# Side-chain replacements in a minibinder against superoxide dismutase

The target is superoxide dismutase.

Target sequence: MIKFKSLPYSKNTLQPTITKDTIDFHYDKHHKGYVDKLNKFIEGTPYESLSLEDIIKKSYISKDTKIFNNAAQIWNHDFYWDSIRKKIIIDDLNVNELDKNKQSENLDKDILMQNKSPKENPPPGDLLNKINEDFNSFEEFYKKFVETGVTLFGSGWIWLVQNPNTKKLEIMQTYNADSPMLHNKIAILTIDVWEHAYYIDYKNDRLSYLENVIKFHLNWDFAKNNIKL

Starting binder sequence: SDEELEELLRSPDSDDLAGEEIELSDLTPENQAAFQAAVAQRGGEMSPEEQQNYLETLYVRGIREEAAEELARRRQ

The two are predicted to dock like this:
Amino acid sequence: MIKFKSLPYSKNTLQPTITKDTIDFHYDKHHKGYVDKLNKFIEGTPYESLSLEDIIKKSYISKDTKIFNNAAQIWNHDFYWDSIRKKIIIDDLNVNELDKNKQSENLDKDILMQNKSPKENPPPGDLLNKINEDFNSFEEFYKKFVETGVTLFGSGWIWLVQNPNTKKLEIMQTYNADSPMLHNKIAILTIDVWEHAYYIDYKNDRLSYLENVIKFHLNWDFAKNNIKL
Amino acid sequence: SDEELEELLRSPDSDDLAGEEIELSDLTPENQAAFQAAVAQRGGEMSPEEQQNYLETLYVRGIREEAAEELARRRQ
Repeated sequence: MIKFKSLPYSKNTLQPTITKDTIDFHYDKHHKGYVDKLNKFIEGTPYESLSLEDIIKKSYISKDTKIFNNAAQIWNHDFYWDSIRKKIIIDDLNVNELDKNKQSENLDKDILMQNKSPKENPPPGDLLNKINEDFNSFEEFYKKFVETGVTLFGSGWIWLVQNPNTKKLEIMQTYNADSPMLHNKIAILTIDVWEHAYYIDYKNDRLSYLENVIKFHLNWDFAKNNIKL
Repeated sequence: SDEELEELLRSPDSDDLAGEEIELSDLTPENQAAFQAAVAQRGGEMSPEEQQNYLETLYVRGIREEAAEELARRRQ
């Protein structure tokens, strides 16, 4: 039985970028729907005892399309919820509050003051250095990530990935349920660009959804943990 | 009913089309224009799979748009 993984935060945590109304449908209807369908389809089959990743890989090779689509969408949604986090607003960290808490809290102010670092939700220094190296700058990474999502016509996912052979970070898009693991890439972060991810809040304005998520909500700690050295 | 319209506004997904082939003529005029603009932006290099994916997306968008318009009419 494949488990319906709990959200890593409350449904109102991503507001106003992604409202509770969107999360109610995205998580409780769409994501849960994939879990319920997959568990029904694998019952009494050799897939029933497999891990989610093994189900994805074996169903892809065997062209078991219903099993593949539901299994891969579960994996992609699990990854998506971990790829984003509560908005970190540097201006909300009052200088007086930082001074009051600086002995008890570990905040890397050098990263925040770097001229080449984004002011909103900066990556940790070693990851920022890797992004600057692999994309020439954080600004070029940002532009490419947004552009990759805007130019994906229809339903799919955008990804920050690592090439396991070169160790370099790359950006890719996948249509429908497709996933980087099927293309010899290590998933680092993802953003859901199916309209069910943003339409309630943004209608057809995918650009604004992407800009807000990428600027304010990427979970750089999750990203760092996924990178292979 | 209003409940049915609220569900149509939120729940439909292109996965729900169950292998139906969506044609350009199935879209609203506005969404036909959106499809044609996407084809023009790609310079005509939109694969058949990408085209069908986008047609399905725009078809579901049309369902949501119609439900929203009908709800607005009923609440006036």

All structures and binding effects described here are computed estimates, which only experiments could confirm.

## 1. E49R and Y54K

With E49R and Y54K in the binder's third helix, the modelled interface deteriorates. Binder Tyr54 lies against target Phe153 and Gly154, whereas lysine reaches only Phe153. Arginine at 49 loses a marginal contact with target Asn176. Loss of the broad aromatic face may matter, although the replacements are not separated.

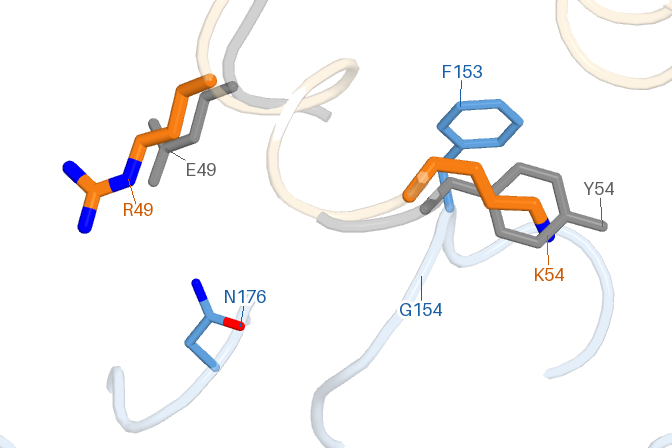
Y54K and E49R near target Phe153, Gly154 and Asn176, with old side chains gray, new ones orange and target residues blue. Dashes in these pictures mark polar contacts in a single prediction; the text counts only contacts that most of the models share.

## 2. S11G and A18E

S11G and A18E improve the modelled interface, and this design becomes the incumbent. In the first helix, serine only grazes target Phe25 and His30, while glycine forms a backbone hydrogen bond to His30, perhaps by allowing a closer approach. The new loop glutamate brushes target Lys37, which alanine did not. Either replacement could be responsible.

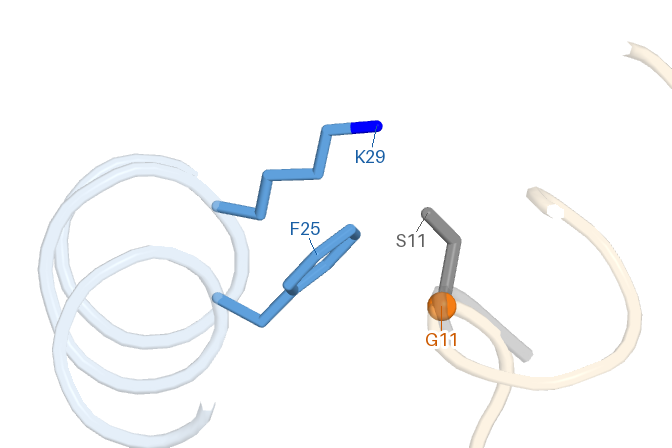
S11G beside target Phe25 and Lys29.

## 3. A38G

The modelled interface deteriorates with A38G. Binder Ala38, in the second helix, rests on target Phe153, which glycine scarcely reaches, and binder Tyr54 loses target Gly154. The methyl group probably supplies useful nonpolar contact, and glycine may also loosen the helix.

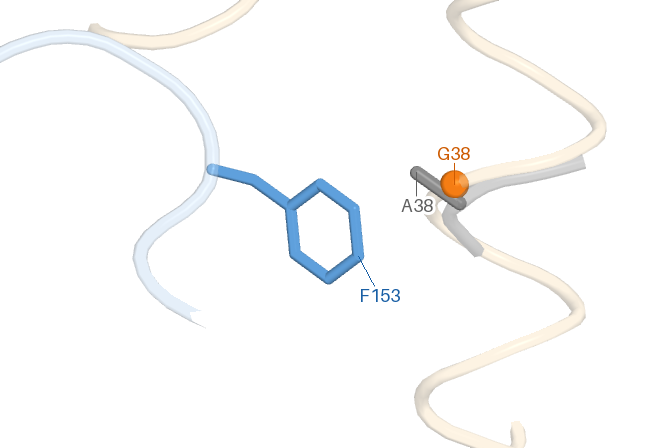
A38G beside target Phe153.

## 4. R10L

Under R10L, the modelled interface deteriorates. Leucine preserves this first-helix position's packing against target Phe25 and Ile200 but cannot form arginine's salt bridge to target Asp21. The site appears to suit a long hydrocarbon stem with a positive tip.

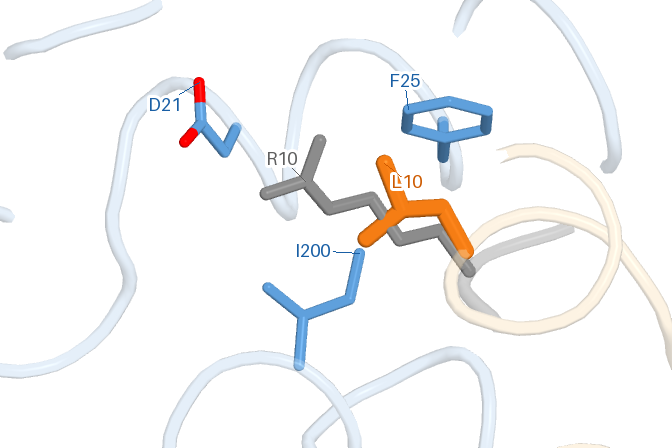
R10L with target Asp21, Phe25 and Ile200.

## 5. D15Q

D15Q leaves the modelled interface essentially unchanged, and the incumbent stays. This loop position still packs against target Tyr34 and Trp194, but its hydrogen bond moves from Tyr34 to target Gln73. Binder Asp13 now bonds to Tyr34 and binder Asp16 pairs with target Lys37, possibly offsetting contacts lost by binder Asp13 and Asn53.

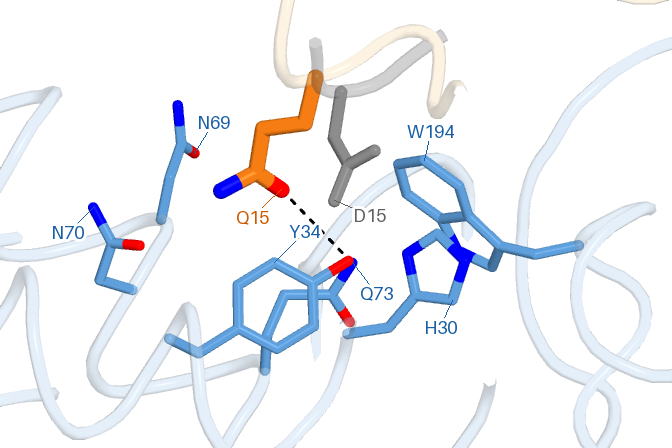
D15Q among target Tyr34, Gln73 and Trp194.

## 6. Y54Q and R64F

Combining Y54Q and R64F makes the modelled interface deteriorate sharply, with no reliable binding arrangement predicted. These third-helix replacements remove the ring covering target Phe153 and Gly154, and the arginine that pairs with target Glu195 and leans on Tyr199. Both losses are plausible causes, but the new contacts cannot be interpreted.

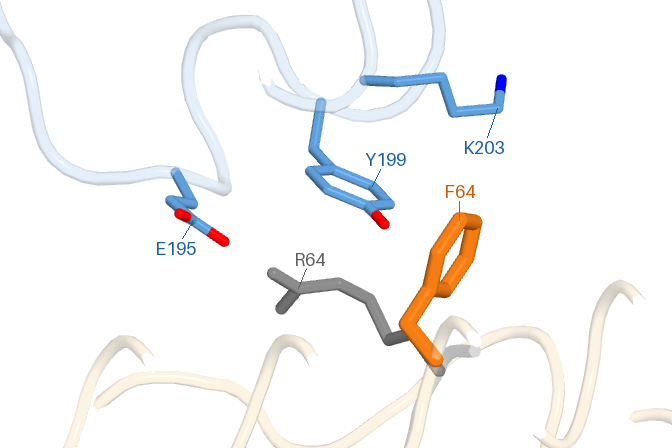
R64F, superimposed on the incumbent's pose, near target Glu195 and Tyr199.

## 7. N53H

N53H causes the modelled interface to deteriorate. Binder Asn53, in the third helix, hydrogen-bonds to target Asn176 and the backbone of target Ser155. Histidine touches both residues but keeps only the Asn176 bond, suggesting that the compact amide fits this polar site better than a ring.

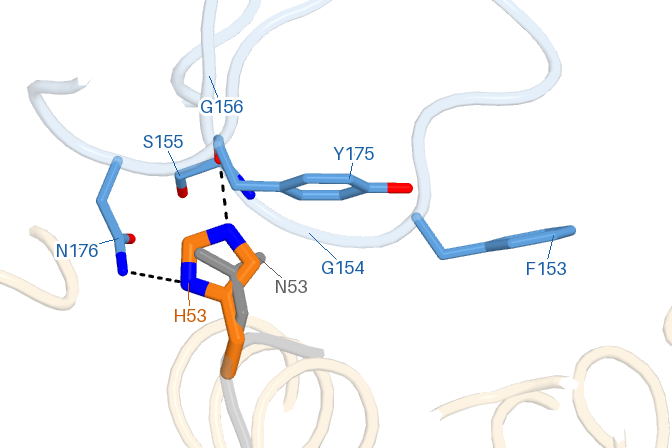
N53H with target Ser155 and Asn176.

## 8. E7R and T57H

The modelled interface deteriorates markedly with E7R and T57H. Charge reversal in the first helix removes the salt bridge to target Lys29. In the third helix, histidine retains threonine's contacts and adds a hydrogen bond to target Glu195, but binder Ser14 and Asn53 lose their hold on target Ser155. Lost charge pairing and crowding may both contribute.

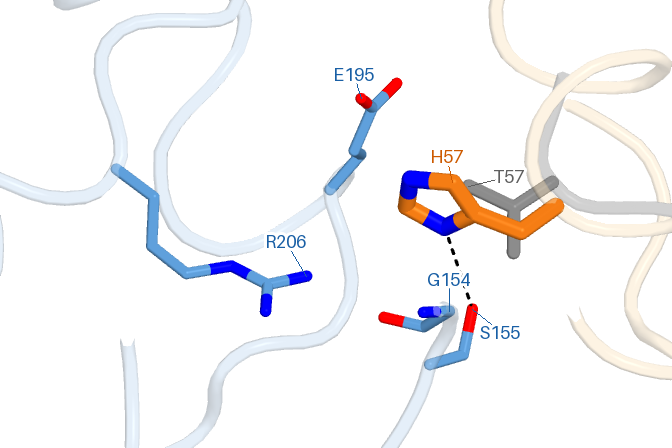
T57H among target Gly154, Ser155 and Glu195.

## 9. E50A and Y54L

When E50A accompanies Y54L, the modelled interface deteriorates. Alanine gives up the third-helix glutamate's hydrogen bond and packing with target Tyr175. Leucine, like lysine earlier, touches target Phe153 but misses Gly154. Hydrophobicity alone may not substitute for tyrosine's shape, though position 54 is never changed by itself.

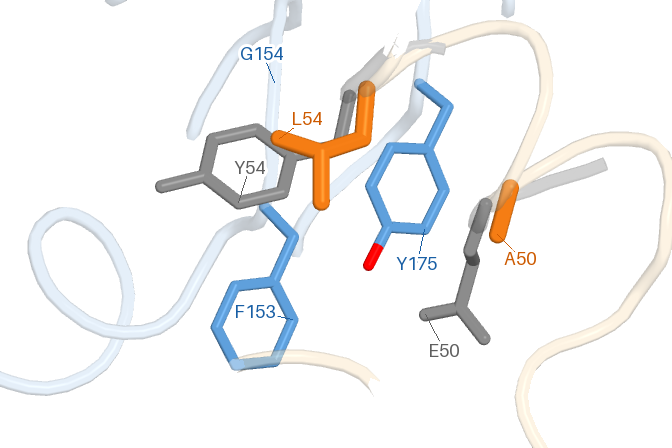
Y54L and E50A near target Phe153, Gly154 and Tyr175.

## 10. S14V

With S14V, the modelled interface holds about level, and the incumbent is retained. The loop serine's hydrogen bond to target Ser155 gives way to glancing contacts with Ser155 and Trp194, while binder Thr57 gains a bond to the Ser155 backbone. The serine hydroxyl therefore seems dispensable.

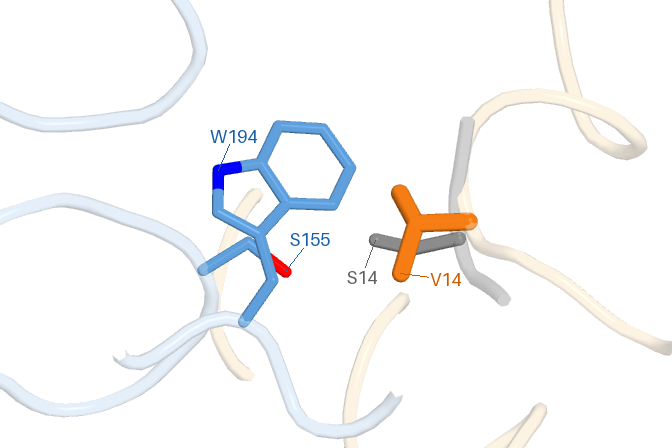
S14V beside target Ser155 and Trp194.

## 11. E50V and R64A

A large deterioration of the modelled interface follows E50V and R64A. Valine still touches target Tyr175 and alanine still touches target Tyr199, but the hydrogen bond to Tyr175 and the salt bridge to target Glu195 disappear. Binder Tyr54 also loses target Gly154. Packing alone appears insufficient at one or both positions.

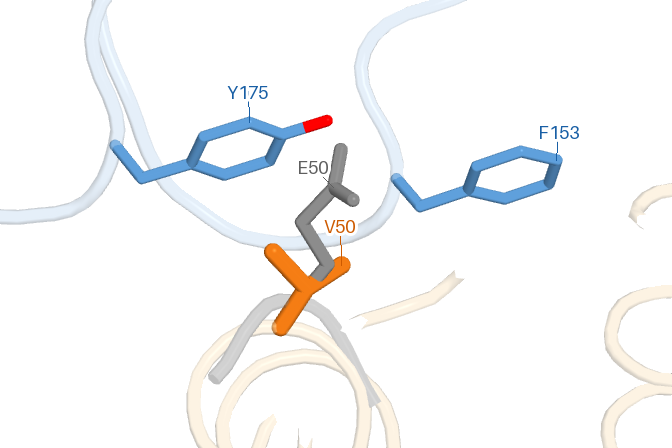
E50V near target Phe153 and Tyr175.

## 12. Q41L

Q41L makes no appreciable difference to the modelled interface and is not carried forward. Glutamine and leucine both lie against target Phe153 from the second helix, so extra hydrophobicity here seems to offer little.

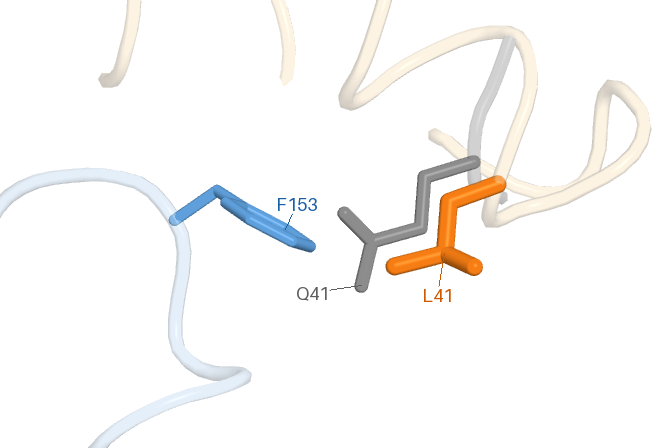
Q41L beside target Phe153.

## 13. M46A and T57K

The modelled interface deteriorates under M46A and T57K. The loop alanine sits against target Phe153, which methionine only skimmed. Lysine gains a salt bridge to target Glu195 but loses threonine's hydrogen bond to target Ser155 and approaches the similarly charged target Arg206. Binder Ser14 and Asn53 also lose Ser155 contacts, as with histidine at 57, suggesting that larger residues disturb this cluster.

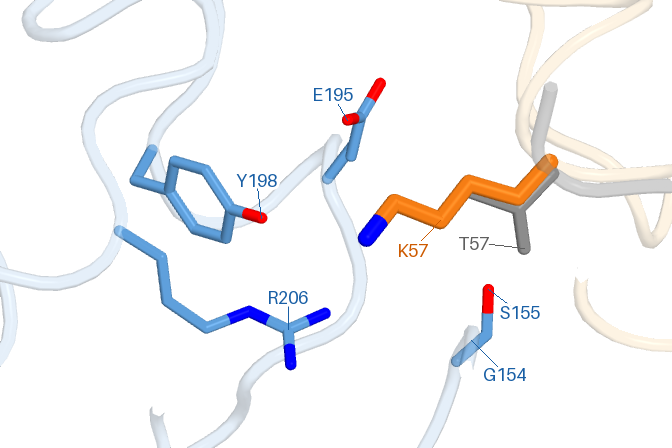
T57K among target Ser155, Glu195 and Arg206.

## 14. S14P and D26E

S14P and D26E improve the modelled interface substantially, giving a new incumbent. Proline trades the hydrogen bond to target Ser155 for packing against target Trp194, and may stiffen the binder loop. Binder Thr57 bonds to the Ser155 backbone, but it also did so with valine at 14, without net benefit. Loop position 26 has no persistent target contact before or after, making proline the likelier, though unproven, contributor.

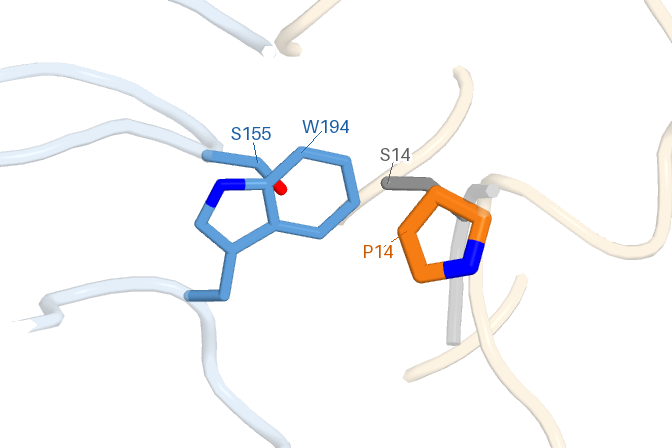
S14P beside target Ser155 and Trp194.

## 15. P12A

With P12A, the modelled interface improves, and the incumbent now includes this replacement. Neither residue at this loop position makes lasting contact with the target, so contacts do not explain the gain. An effect on backbone flexibility is possible.

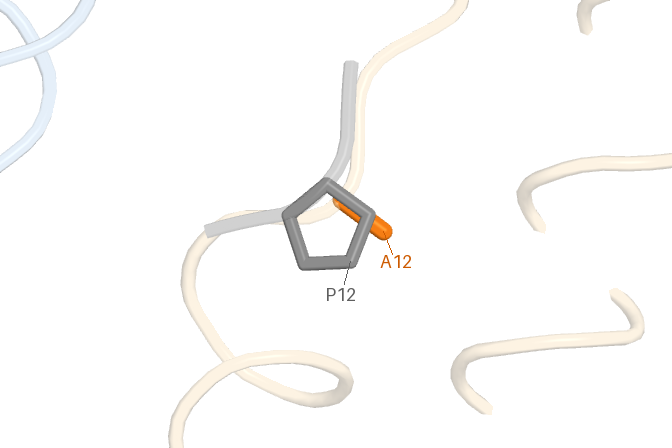
P12A, with no target residue near enough to be drawn.

## 16. D15L and N53W

D15L together with N53W makes the modelled interface deteriorate severely. Leucine packs against target Tyr34, Asn69 and Trp194 but cannot hydrogen-bond to Tyr34. Tryptophan lies against target Tyr175 and Asn176, abandoning asparagine's bonds to Asn176 and the Ser155 backbone. The result with N53H suggests that a ring at 53 accounts for some of the loss.

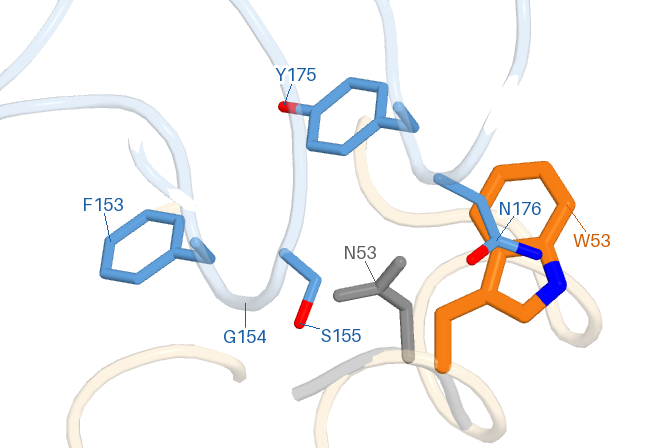
N53W near target Ser155, Tyr175 and Asn176.

## 17. G11F and P14Y

The modelled interface deteriorates steeply with G11F and P14Y, and the binder's placement becomes uncertain. In the incumbent, the backbone of binder Gly11 now bonds to target Lys29, and binder Pro14 rests on target Trp194. Aromatic side chains may be too bulky for this close approach, although no dependable structure confirms it.

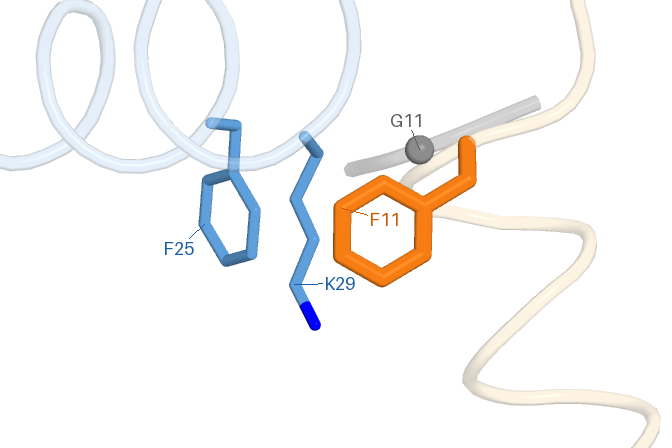
G11F near target Phe25 and Lys29.

## 18. E7D and R64M

With E7D and R64M, the modelled interface deteriorates greatly. The shorter aspartate keeps its charge but loses the salt bridge to target Lys29. Methionine packs against target His196, Tyr199 and Ile200 without pairing with Glu195. The binder shifts, and its Arg10 leaves target Asp21, Phe25 and Ile200. New nonpolar contacts apparently fail to compensate for the lost salt bridges.

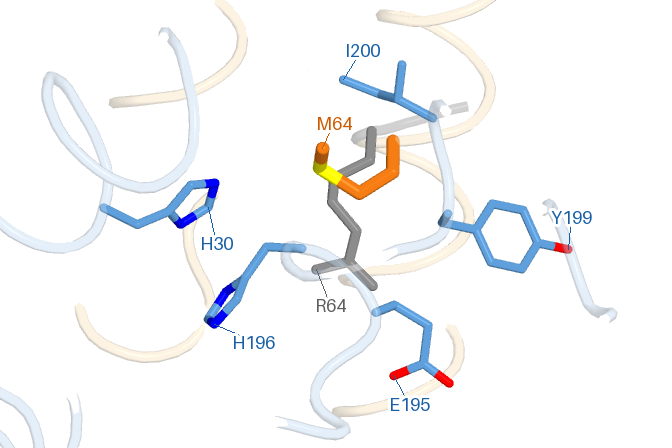
R64M near target Glu195, His196, Tyr199 and Ile200, with the old binder superimposed on the new pose.

## Final design and target preferences

The best design is design 15, carrying S11G, P12A, S14P, A18E and D26E. Its modelled interface is greatly improved over the start and is predicted with confidence.

Final binder sequence: SDEELEELLRGADPDDLEGEEIELSELTPENQAAFQAAVAQRGGEMSPEEQQNYLETLYVRGIREEAAEELARRRQ

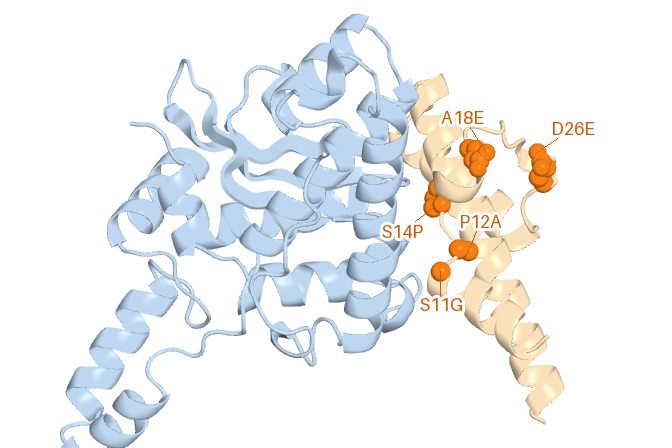
The final complex, with the target pale blue, the binder pale orange and side chains that differ from the start as orange spheres.

The predictions favor long, complementary charges on the binder: Glu7 for target Lys29, Arg10 for target Asp21, and Arg61 and Arg64 for target Glu195. Around target Phe153, they favor the methyl of binder Ala38 and the ring of binder Tyr54, with glutamine or leucine at 41. Target Ser155 appears to suit the compact hydrogen-bonding groups of binder Asn53 and Thr57, and target Tyr175 suits binder Glu50.

From the end of the binder's first helix into its loop, the favored combination is Gly11, Ala12 and Pro14, with Asp13 bonding to target His196 and aspartate or glutamine at 15 against target Tyr34 and Trp194. The predictions disfavor trading salt bridges for hydrophobic contact, glycine at 38, and bulky residues at 11, 14, 53 or 57. Support is most direct at binder positions 10, 12, 38 and 53, where single replacements change the outcome; the other preferences rest mainly on paired replacements or modelled contacts.